# Nanobody substitutions against a tail assembly chaperone

The target is a tail assembly chaperone from Alphaproteobacteria, possibly a single domain of it.

Target sequence: MDFDDQLRRYFGTDDLTTIAPTTLEVGIDRMKVDFGMEKDSSRKFALWTLMYMFGAAPDLDVAFKSEEDREAARDFMDMMAKAAGE

Starting nanobody (VHH): QVQLVETGGGLVQPGGSLRLSCTASGYRIIAHFMNWVRQAPGKGLEWLSGILGNVGLIYYVDSVKGRFTISRDNAKNTLYLQMNSLQPDDTAVYFCARSPEGRVMSTEFDYWGQGTQVTVSS

This is the structural model for those sequences.
């Protein structure tokens, strides 16, 4: 599932510039519910990365039980910080 | 330990400009909804602008659109507010503040800076 598909799923649009504040909060709340219910580790990690991009990701110790998943999440955060700051 | 430190306030004449800075430590500002708020003498808090997460969505209250510009330098972990066409009604203490996880357009913030005074007076 690519990023645009996720935007359409949670916000009803793939155009970030058109997301109203109320639509944004409703979509984020749905992400949180879906994350809490997700049992597949790959889908759970993908949803965490989406939440991270929207400032809504839970802390790694809350989000992931395995150290492997926490390290992958740290690598993702480092990658995103490098892309944003360079 | 999360800290937010505002700088850049001061005294300006009407029509003037100032740029406020907020340097964060203990976390990455790109991972949160970061906000500017102000409190004029004897008044409540007024939310002004915010910038959200990696996606970088930007929102303004109508009264400052076109005059104020929020931005950030993610490498420096620093949030900015460029304020132009300042008027006496803009006199206030300005704060940067972090929204709670996943909250946008909230009046509740989990971390605040100490504030920086902006005074617009002839």
């Amino acid at each position: 599932m690519d990023f645009d598909d996720q935007l359409r799923r949670y916000f009803g649009t793939d155009d970030l510039t058109t997301i109203a504040p109320t639509t944004l909060e409703v979509g984020i709340d749905r992400m949180k519910v879906d994350f809490g219910m997700e049992k597949d580790s790959s889908r759970k990690f993908a949803l965490w990365t989406l939440m991270y991009m929207f400032g809504a990701a839970p802390d790694l110790d809350v989000a992931f039980k395995s150290e492997e998943d926490r390290e992958a999440a740290r690598d993702f955060m480092d990658m995103m910080a490098k892309a944003a700051g360079e | 330990q999360v800290q937010l430190v505002e700088t850049g306030g001061g005294l300006v004449q009407p029509g003037g400009s100032l740029r406020l800075s907020c340097t964060a430590s203990g976390y990455r500002i790109i991972a949160h909804f970061m906000n500017w708020v102000r409190q004029a003498p004897g008044k409540g808090l007024e939310w002004l602008s915010g910038i959200l997460g990696n996606v970088g969505l930007i929102y303004y209250v109508d009264s400052v659109k076109g005059r104020f510009t929020i931005s950030r330098d993610n490498a420096k972990n620093t949030l900015y507010l460029q304020m132009n066409s300042l008027q006496p009604d803009d006199t206030a203490v300005y704060f940067c503040a972090r929204s709670p996880e996943g909250r946008v357009m909230s009046t509740e913030f989990d971390y605040w800076g100490q504030g920086t005074q902006v005074t617009v007076s002839s």

The site spans several helices and their connecting loops. It includes nonpolar target residues such as L16, P21, L24, M53, F54 and M80, along with the charged E25, D29 and K32. Numbering runs sequentially along each chain, without an antibody scheme, and residues belong to the binder unless marked as the target's.

Every structure and outcome here is a computed view of the interface, and none is a laboratory measurement. Each design is made from, and compared with, the best so far, called the incumbent.

Design 1. For binding to the target, is A31->W/Y59->V an upgrade or a downgrade? Prediction: a large downgrade. In the starting design, A31 in CDR1 rests against target Y52, while Y59 in CDR2 lies on target P21 and L24 and hydrogen-bonds to the backbone of target I19. The variant cannot be placed reliably on the target. Tryptophan may crowd its spot, and valine lacks tyrosine's reach and hydroxyl, so either could be responsible.

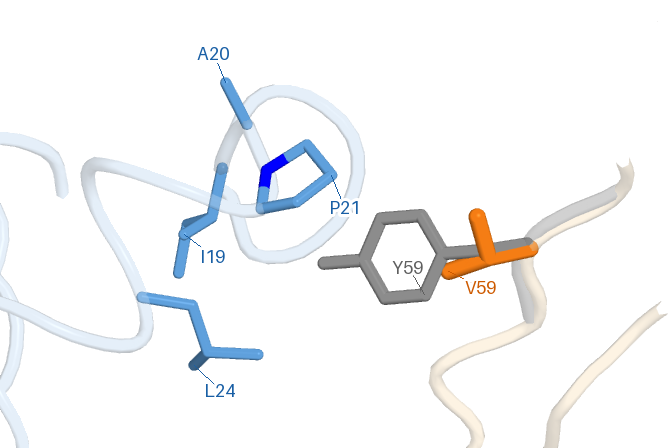
Y59->V laid onto the earlier design's pose beside target I19, A20, P21 and L24, with the old side chain gray, the new one orange and target residues blue. Throughout, dashed lines are the polar contacts of just the one model drawn; the text counts only contacts that most of the models share.

Design 2. What is the call on F33->I/N54->I: keep, cut or indifferent? Prediction: keep; modelled binding improves. In CDR2, I54 retains asparagine's backbone hydrogen bond to target M53 and its contacts with target M53 and M80, and adds target Y52. A nonpolar side chain plausibly suits these neighbors better. In CDR1, I33 grazes target F54 and G55, where F33 has no consistent contact, while binder L52 loses target F54. Both substitutions enter the new incumbent and share the credit.

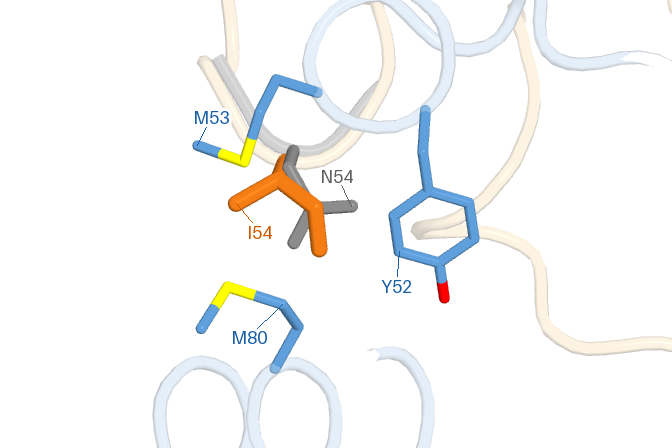
N54->I with target Y52, M53 and M80.

Design 3. Does A31->G/E101->D reduce affinity for the target? Prediction: no, affinity seems steady. Without alanine's methyl group against target Y52, G31 only brushes that residue and target G55. In CDR3, the shorter D101 keeps a backbone hydrogen bond to target K32 but gives up the salt bridge to it and the contacts with target A56 and P58. These interactions appear dispensable here, and the incumbent stays.

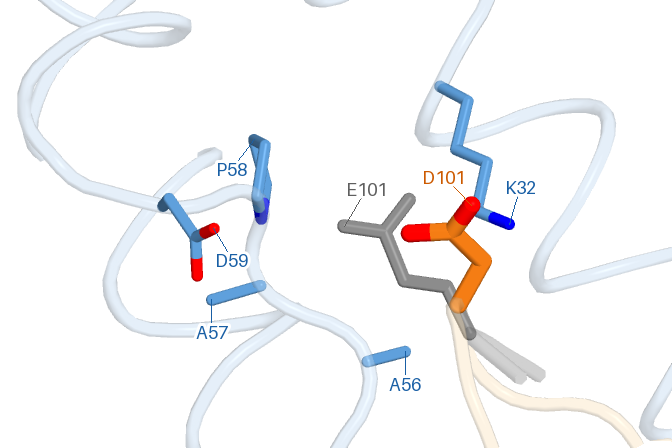
E101->D with target K32, A56 and P58.

Design 4. Does the V55->L/V104->N variant gain or lose affinity? Prediction: it loses affinity. L55 in CDR2 preserves valine's contacts with target L16, M53 and F54, including the backbone bond, and also reaches target F3. In CDR3, V104 sits against target L24 and E25 and bonds to the latter through its backbone, whereas N104 merely skims this surface. Binder E101 also loses target A56. Polar asparagine beside a leucine seems the likelier cause, but neither substitution is carried forward.

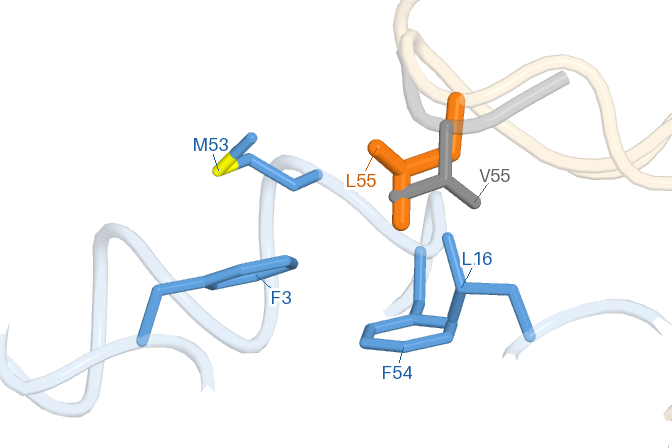
V55->L with target F3, L16, M53 and F54.

Design 5. Is I54->M/L57->I an upgrade or a downgrade for binding? Prediction: an upgrade. The longer, flexible M54 keeps the backbone bond and the contacts with target Y52, M53 and M80, and extends to target A84. Nearby in CDR2, I57 meets target L16 and F54 just as leucine does. Extra reach at 54 or different branching at 57 may improve the nonpolar fit, and the pair becomes part of the incumbent.

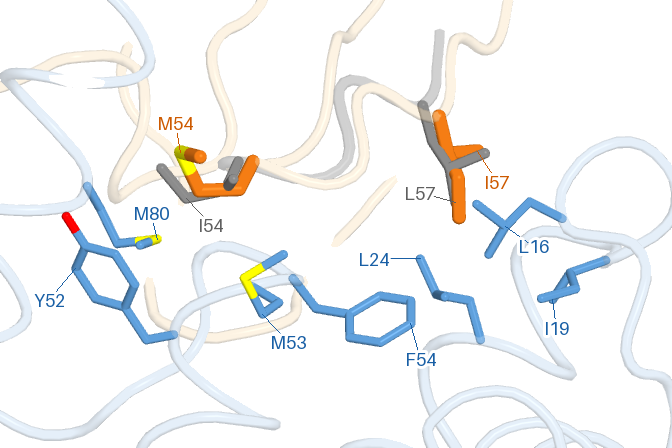
I54->M/L57->I with target L16, Y52, M53, F54 and M80.

Design 6. Keep, cut or indifferent: which fits H32->W/I33->V? Prediction: cut; computed binding worsens. Residue 32 in CDR1 hardly meets target G55 as either histidine or tryptophan, so the larger ring adds no contact. I33 rests on target G55, while the smaller V33 only grazes target F54. Losing that support may explain the decline, though the bulk at 32 could also disturb the loop.

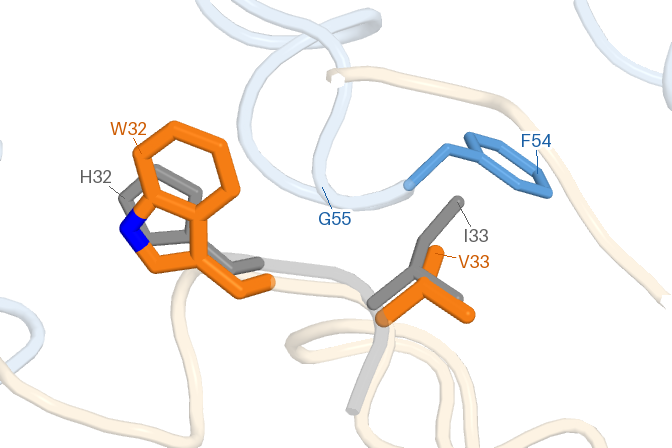
H32->W/I33->V with target F54 and G55.

Design 7. Does I30->M/Y59->F lower the binder's affinity? Prediction: yes, affinity seems to decrease. M30 in CDR1 adds target M80 to isoleucine's contacts with target A81 and A84. F59 still covers target P21 and L24, but it loses target A20 and has no hydroxyl to bond with the backbone of target I19. That missing bond is the more plausible cause, although the two substitutions are not tested apart.

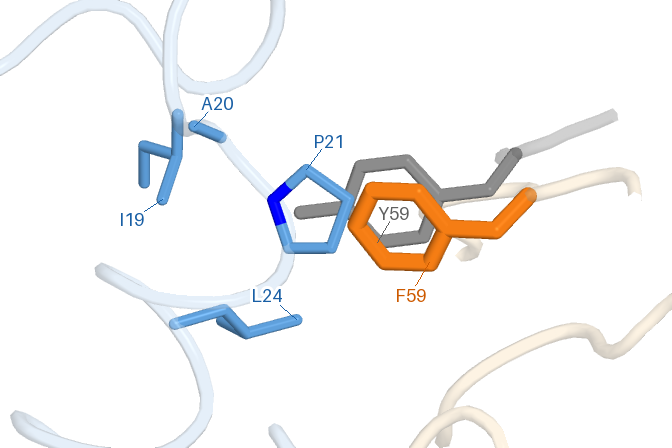
Y59->F with target I19, A20, P21 and L24.

Design 8. Is affinity gained or lost with I33->R/R103->H? Prediction: it is lost. R33 gives up isoleucine's contact with target G55, and H103 in CDR3 gives up arginine's salt bridge to target D29; neither finds a stable partner. Histidine is probably too short and too weakly charged for that bridge. Binder E101 also loses its backbone bond to target K32, and V104 its packing against target E25, although L52 regains target F54.

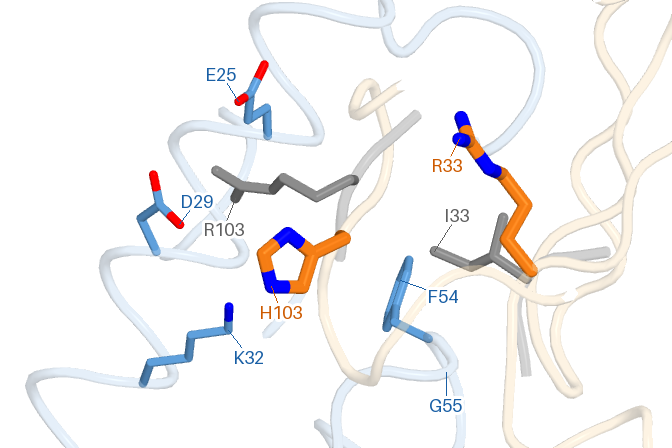
I33->R/R103->H with target E25, D29, K32, F54 and G55.

Design 9. Would G53->E/Y59->P upgrade or downgrade binding? Prediction: a large downgrade. No dependable bound arrangement emerges, so any explanation rests on the incumbent. There, G53 in CDR2 lightly touches target M53, F54 and G55, where a charged glutamate may fit poorly. Proline at 59 removes the ring and hydroxyl that engage target I19, A20, P21 and L24, and could also distort the binder's backbone.

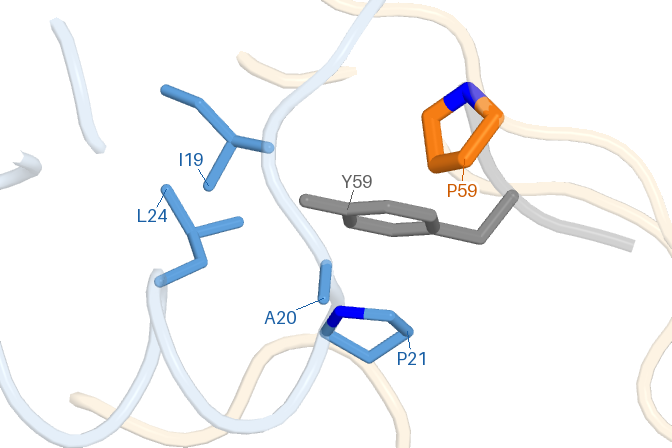
Y59->P with target I19, A20, P21 and L24.

Design 10. What is the call on I30->E/G53->A: keep, cut or indifferent? Prediction: indifferent; modelled binding is flat. E30 holds target A84 but loses target A81. The new methyl of A53 settles against target F54, which I57 stops touching, and G102 gains a backbone bond to target G55. Small gains and losses may cancel, and the incumbent stands.

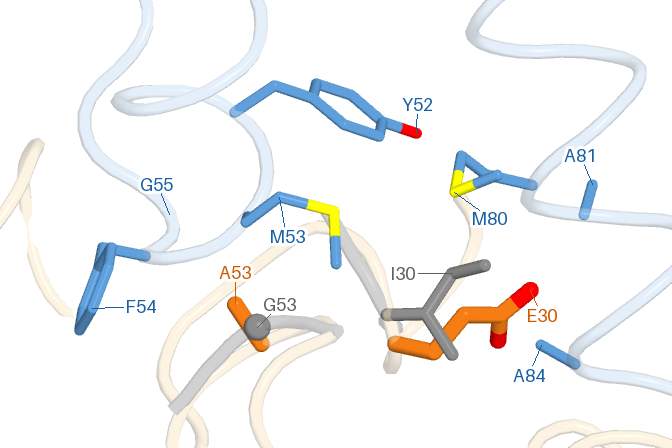
I30->E/G53->A with target F54, G55, A81 and A84.

Design 11. Does G53->R/G102->D reduce affinity? Prediction: yes, affinity seems to fall sharply. Both glycines lie close to the target, G53 by target M53, F54 and G55, and G102 in CDR3 by target E25, I28 and A56. The variant has no trustworthy placement. Arginine may be too large at 53, while aspartate at 102 could crowd the surface or repel target E25.

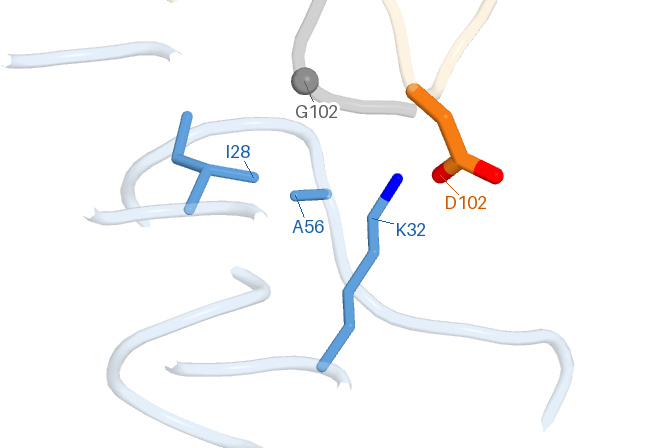
G102->D with target I28, K32 and A56.

Design 12. Does Y59->M/E101->I gain or lose affinity for the target? Prediction: it loses a great deal. M59 retains only target P21, dropping target A20 and L24 and the bond to target I19. I101 lies against target K32, A56 and P58 without glutamate's salt bridge or backbone bond. Elsewhere, I57 gains target L24 and I30 loses target A84. Given the earlier results at 59, removing tyrosine is the leading suspect, though I101 may contribute.

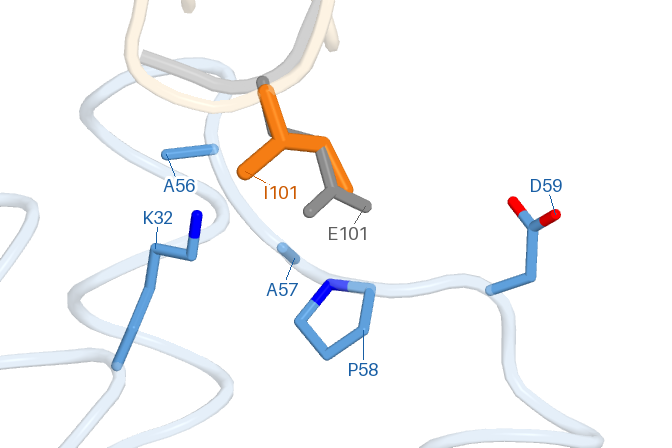
E101->I with target K32, A56 and P58.

Design 13. For binding, is H32->N/E101->W an upgrade or a downgrade? Prediction: neither; a sideways move. N32 brushes target G55 as histidine does. W101 keeps the backbone bond to target K32 but loses the salt bridge and target P58, and framework N74 loses target A84. Position 101 apparently tolerates bulk and needs no charge. The incumbent is unchanged.

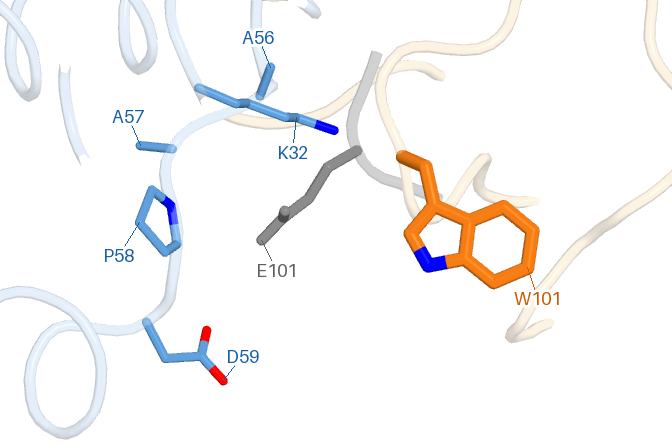
E101->W with target K32, A56 and P58.

Design 14. Is M54->I/E101->D one to keep, to cut or to treat with indifference? Prediction: indifferent; computed binding is level. I54 preserves the backbone bond and the contacts with target Y52, M53 and M80, but both it and N74 lose target A84. D101 retains only its backbone bond to target K32. The incumbent stays, although this suggests that methionine's extra reach is not the whole explanation for design 5.

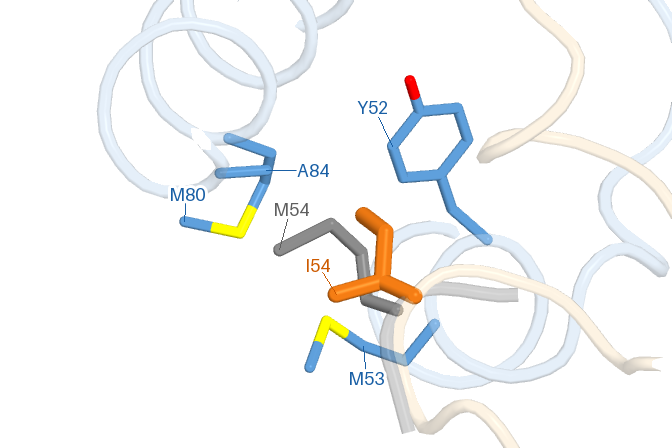
M54->I with target Y52, M53, M80 and A84.

Design 15. Does A31->G/I57->L weaken affinity for the target? Prediction: yes, affinity seems to decrease. G31 only skims target Y52 and G55, where alanine sits firmly on the tyrosine, and L57 keeps target L16 but loses target F54. Since G31 is tolerated in design 3, which also has L57, the cost may depend on the surrounding residues or on small packing losses adding up.

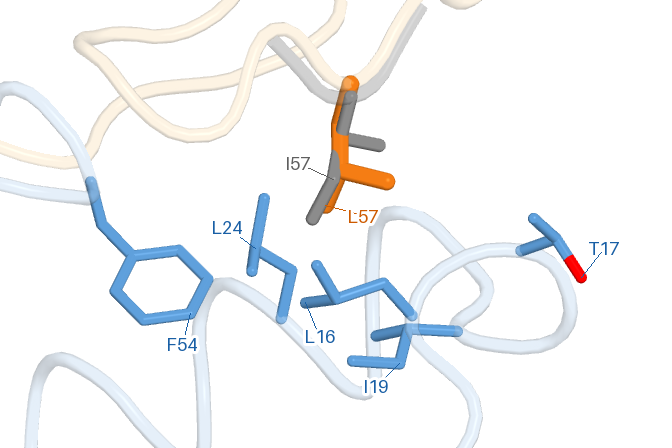
I57->L with target L16, L24 and F54.

Design 16. Does the I57->L/E101->T variant gain or lose affinity? Prediction: neither; expected affinity is about the same. This time L57 holds both target L16 and F54. T101 makes only a glancing contact with target K32, without the backbone bond, salt bridge or contact with target P58, while binder R28 picks up target A81. Even the backbone bond at 101 seems expendable here. Neither substitution is adopted.

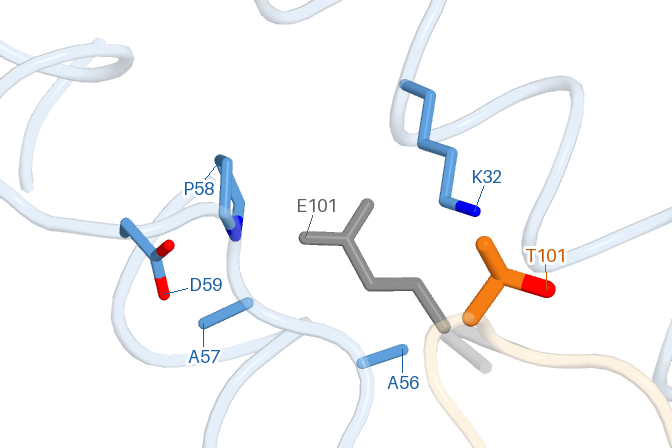
E101->T with target K32, A56 and P58.

Design 17. Is I57->L/E101->D an upgrade or a downgrade for binding? Prediction: a sideways move. D101 keeps both the backbone bond and the salt bridge to target K32, losing only target P58. L57 touches target L16 but not target F54, as in design 15, so that lost contact alone probably does not explain the decline there. The incumbent remains.

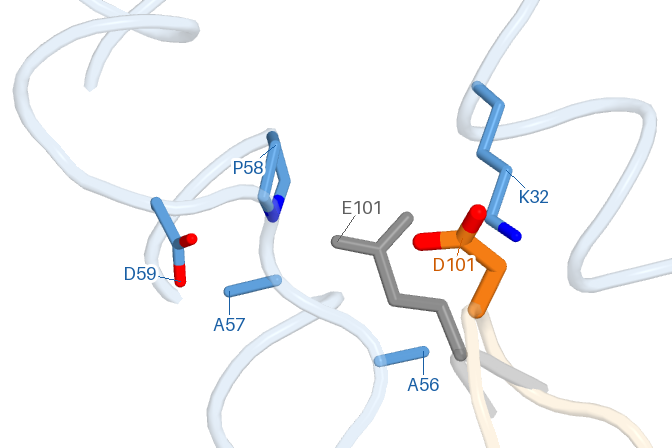
E101->D with target K32, A56 and P58.

Design 18. What is the call on I30->V/V55->E: keep, cut or indifferent? Prediction: cut; modelled binding worsens greatly. E55 touches target F3 and L16 but loses valine's contacts with target M53 and F54, backbone bond included. Placing a carboxylate in this nonpolar patch is probably costly, because it sheds water without gaining a charged partner. The changes around CDR1 look milder: V30 keeps target A84 and loses target A81, which R28 now meets.

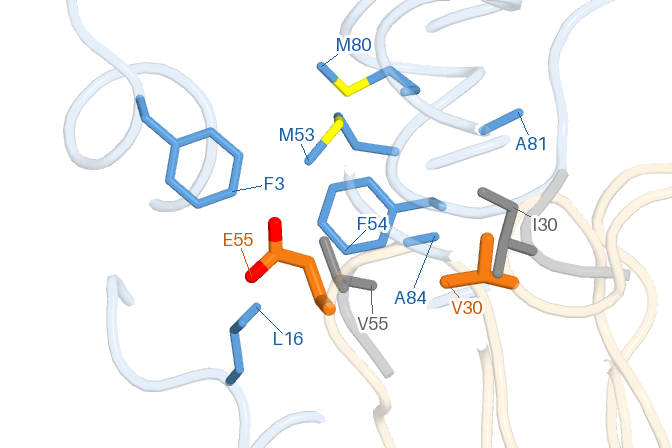
I30->V/V55->E with target F3, L16, M53, F54, A81 and A84.

Design 19. Does E101->A/M105->T reduce the binder's affinity? Prediction: no, affinity seems to increase. In CDR3, M105 touches only target P21, whereas T105 adds target T22 and hydrogen-bonds to target E25 through both backbone and side chain. A101 keeps the backbone bond to target K32 and trades the salt bridge and target P58 for target A56. In addition, R103 gains a salt bridge to target E25, G102 a backbone bond to target G55, and I57 a contact with target L24. Threonine's hydroxyl and the smaller alanine may together help seat the loop, and both are carried forward.

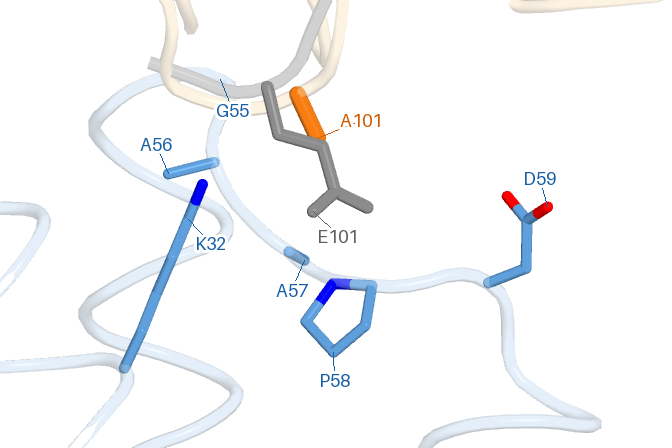
E101->A with target K32, G55, A56 and P58.

Design 19 is the best overall and is predicted to bind far better than the start. It carries F33->I/N54->M/L57->I/E101->A/M105->T.

Final sequence: QVQLVETGGGLVQPGGSLRLSCTASGYRIIAHIMNWVRQAPGKGLEWLSGILGMVGIIYYVDSVKGRFTISRDNAKNTLYLQMNSLQPDDTAVYFCARSPAGRVTSTEFDYWGQGTQVTVSS

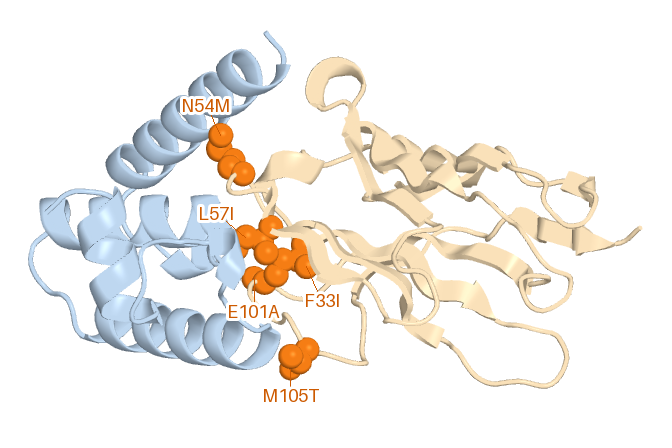
The whole final complex, with the target pale blue, the binder pale orange and side chains that differ from the start as orange spheres.

For this target, the predictions favor a largely nonpolar CDR2. That means methionine or isoleucine at 54 against target Y52, M53 and M80, valine at 55 against target L16, M53 and F54, and isoleucine at 57, where leucine is often tolerated. The backbones of 54 and 55 both bond to target M53. Tyrosine at 59 supplies a ring and a hydroxyl, and every design replacing it fares worse, though always alongside another substitution. In CDR1, A31 and I33 provide supporting contacts.

In CDR3, the predictions favor arginine at 103 for target E25 and D29, valine at 104 beside target L24, and threonine at 105 for hydrogen bonds to target E25. Position 101 accepts varied side chains and appears not to need its salt bridge. The predictions argue against large or charged replacements for G53 and G102, a charge at 55, a polar residue at 104, and giving up Y59 or R103.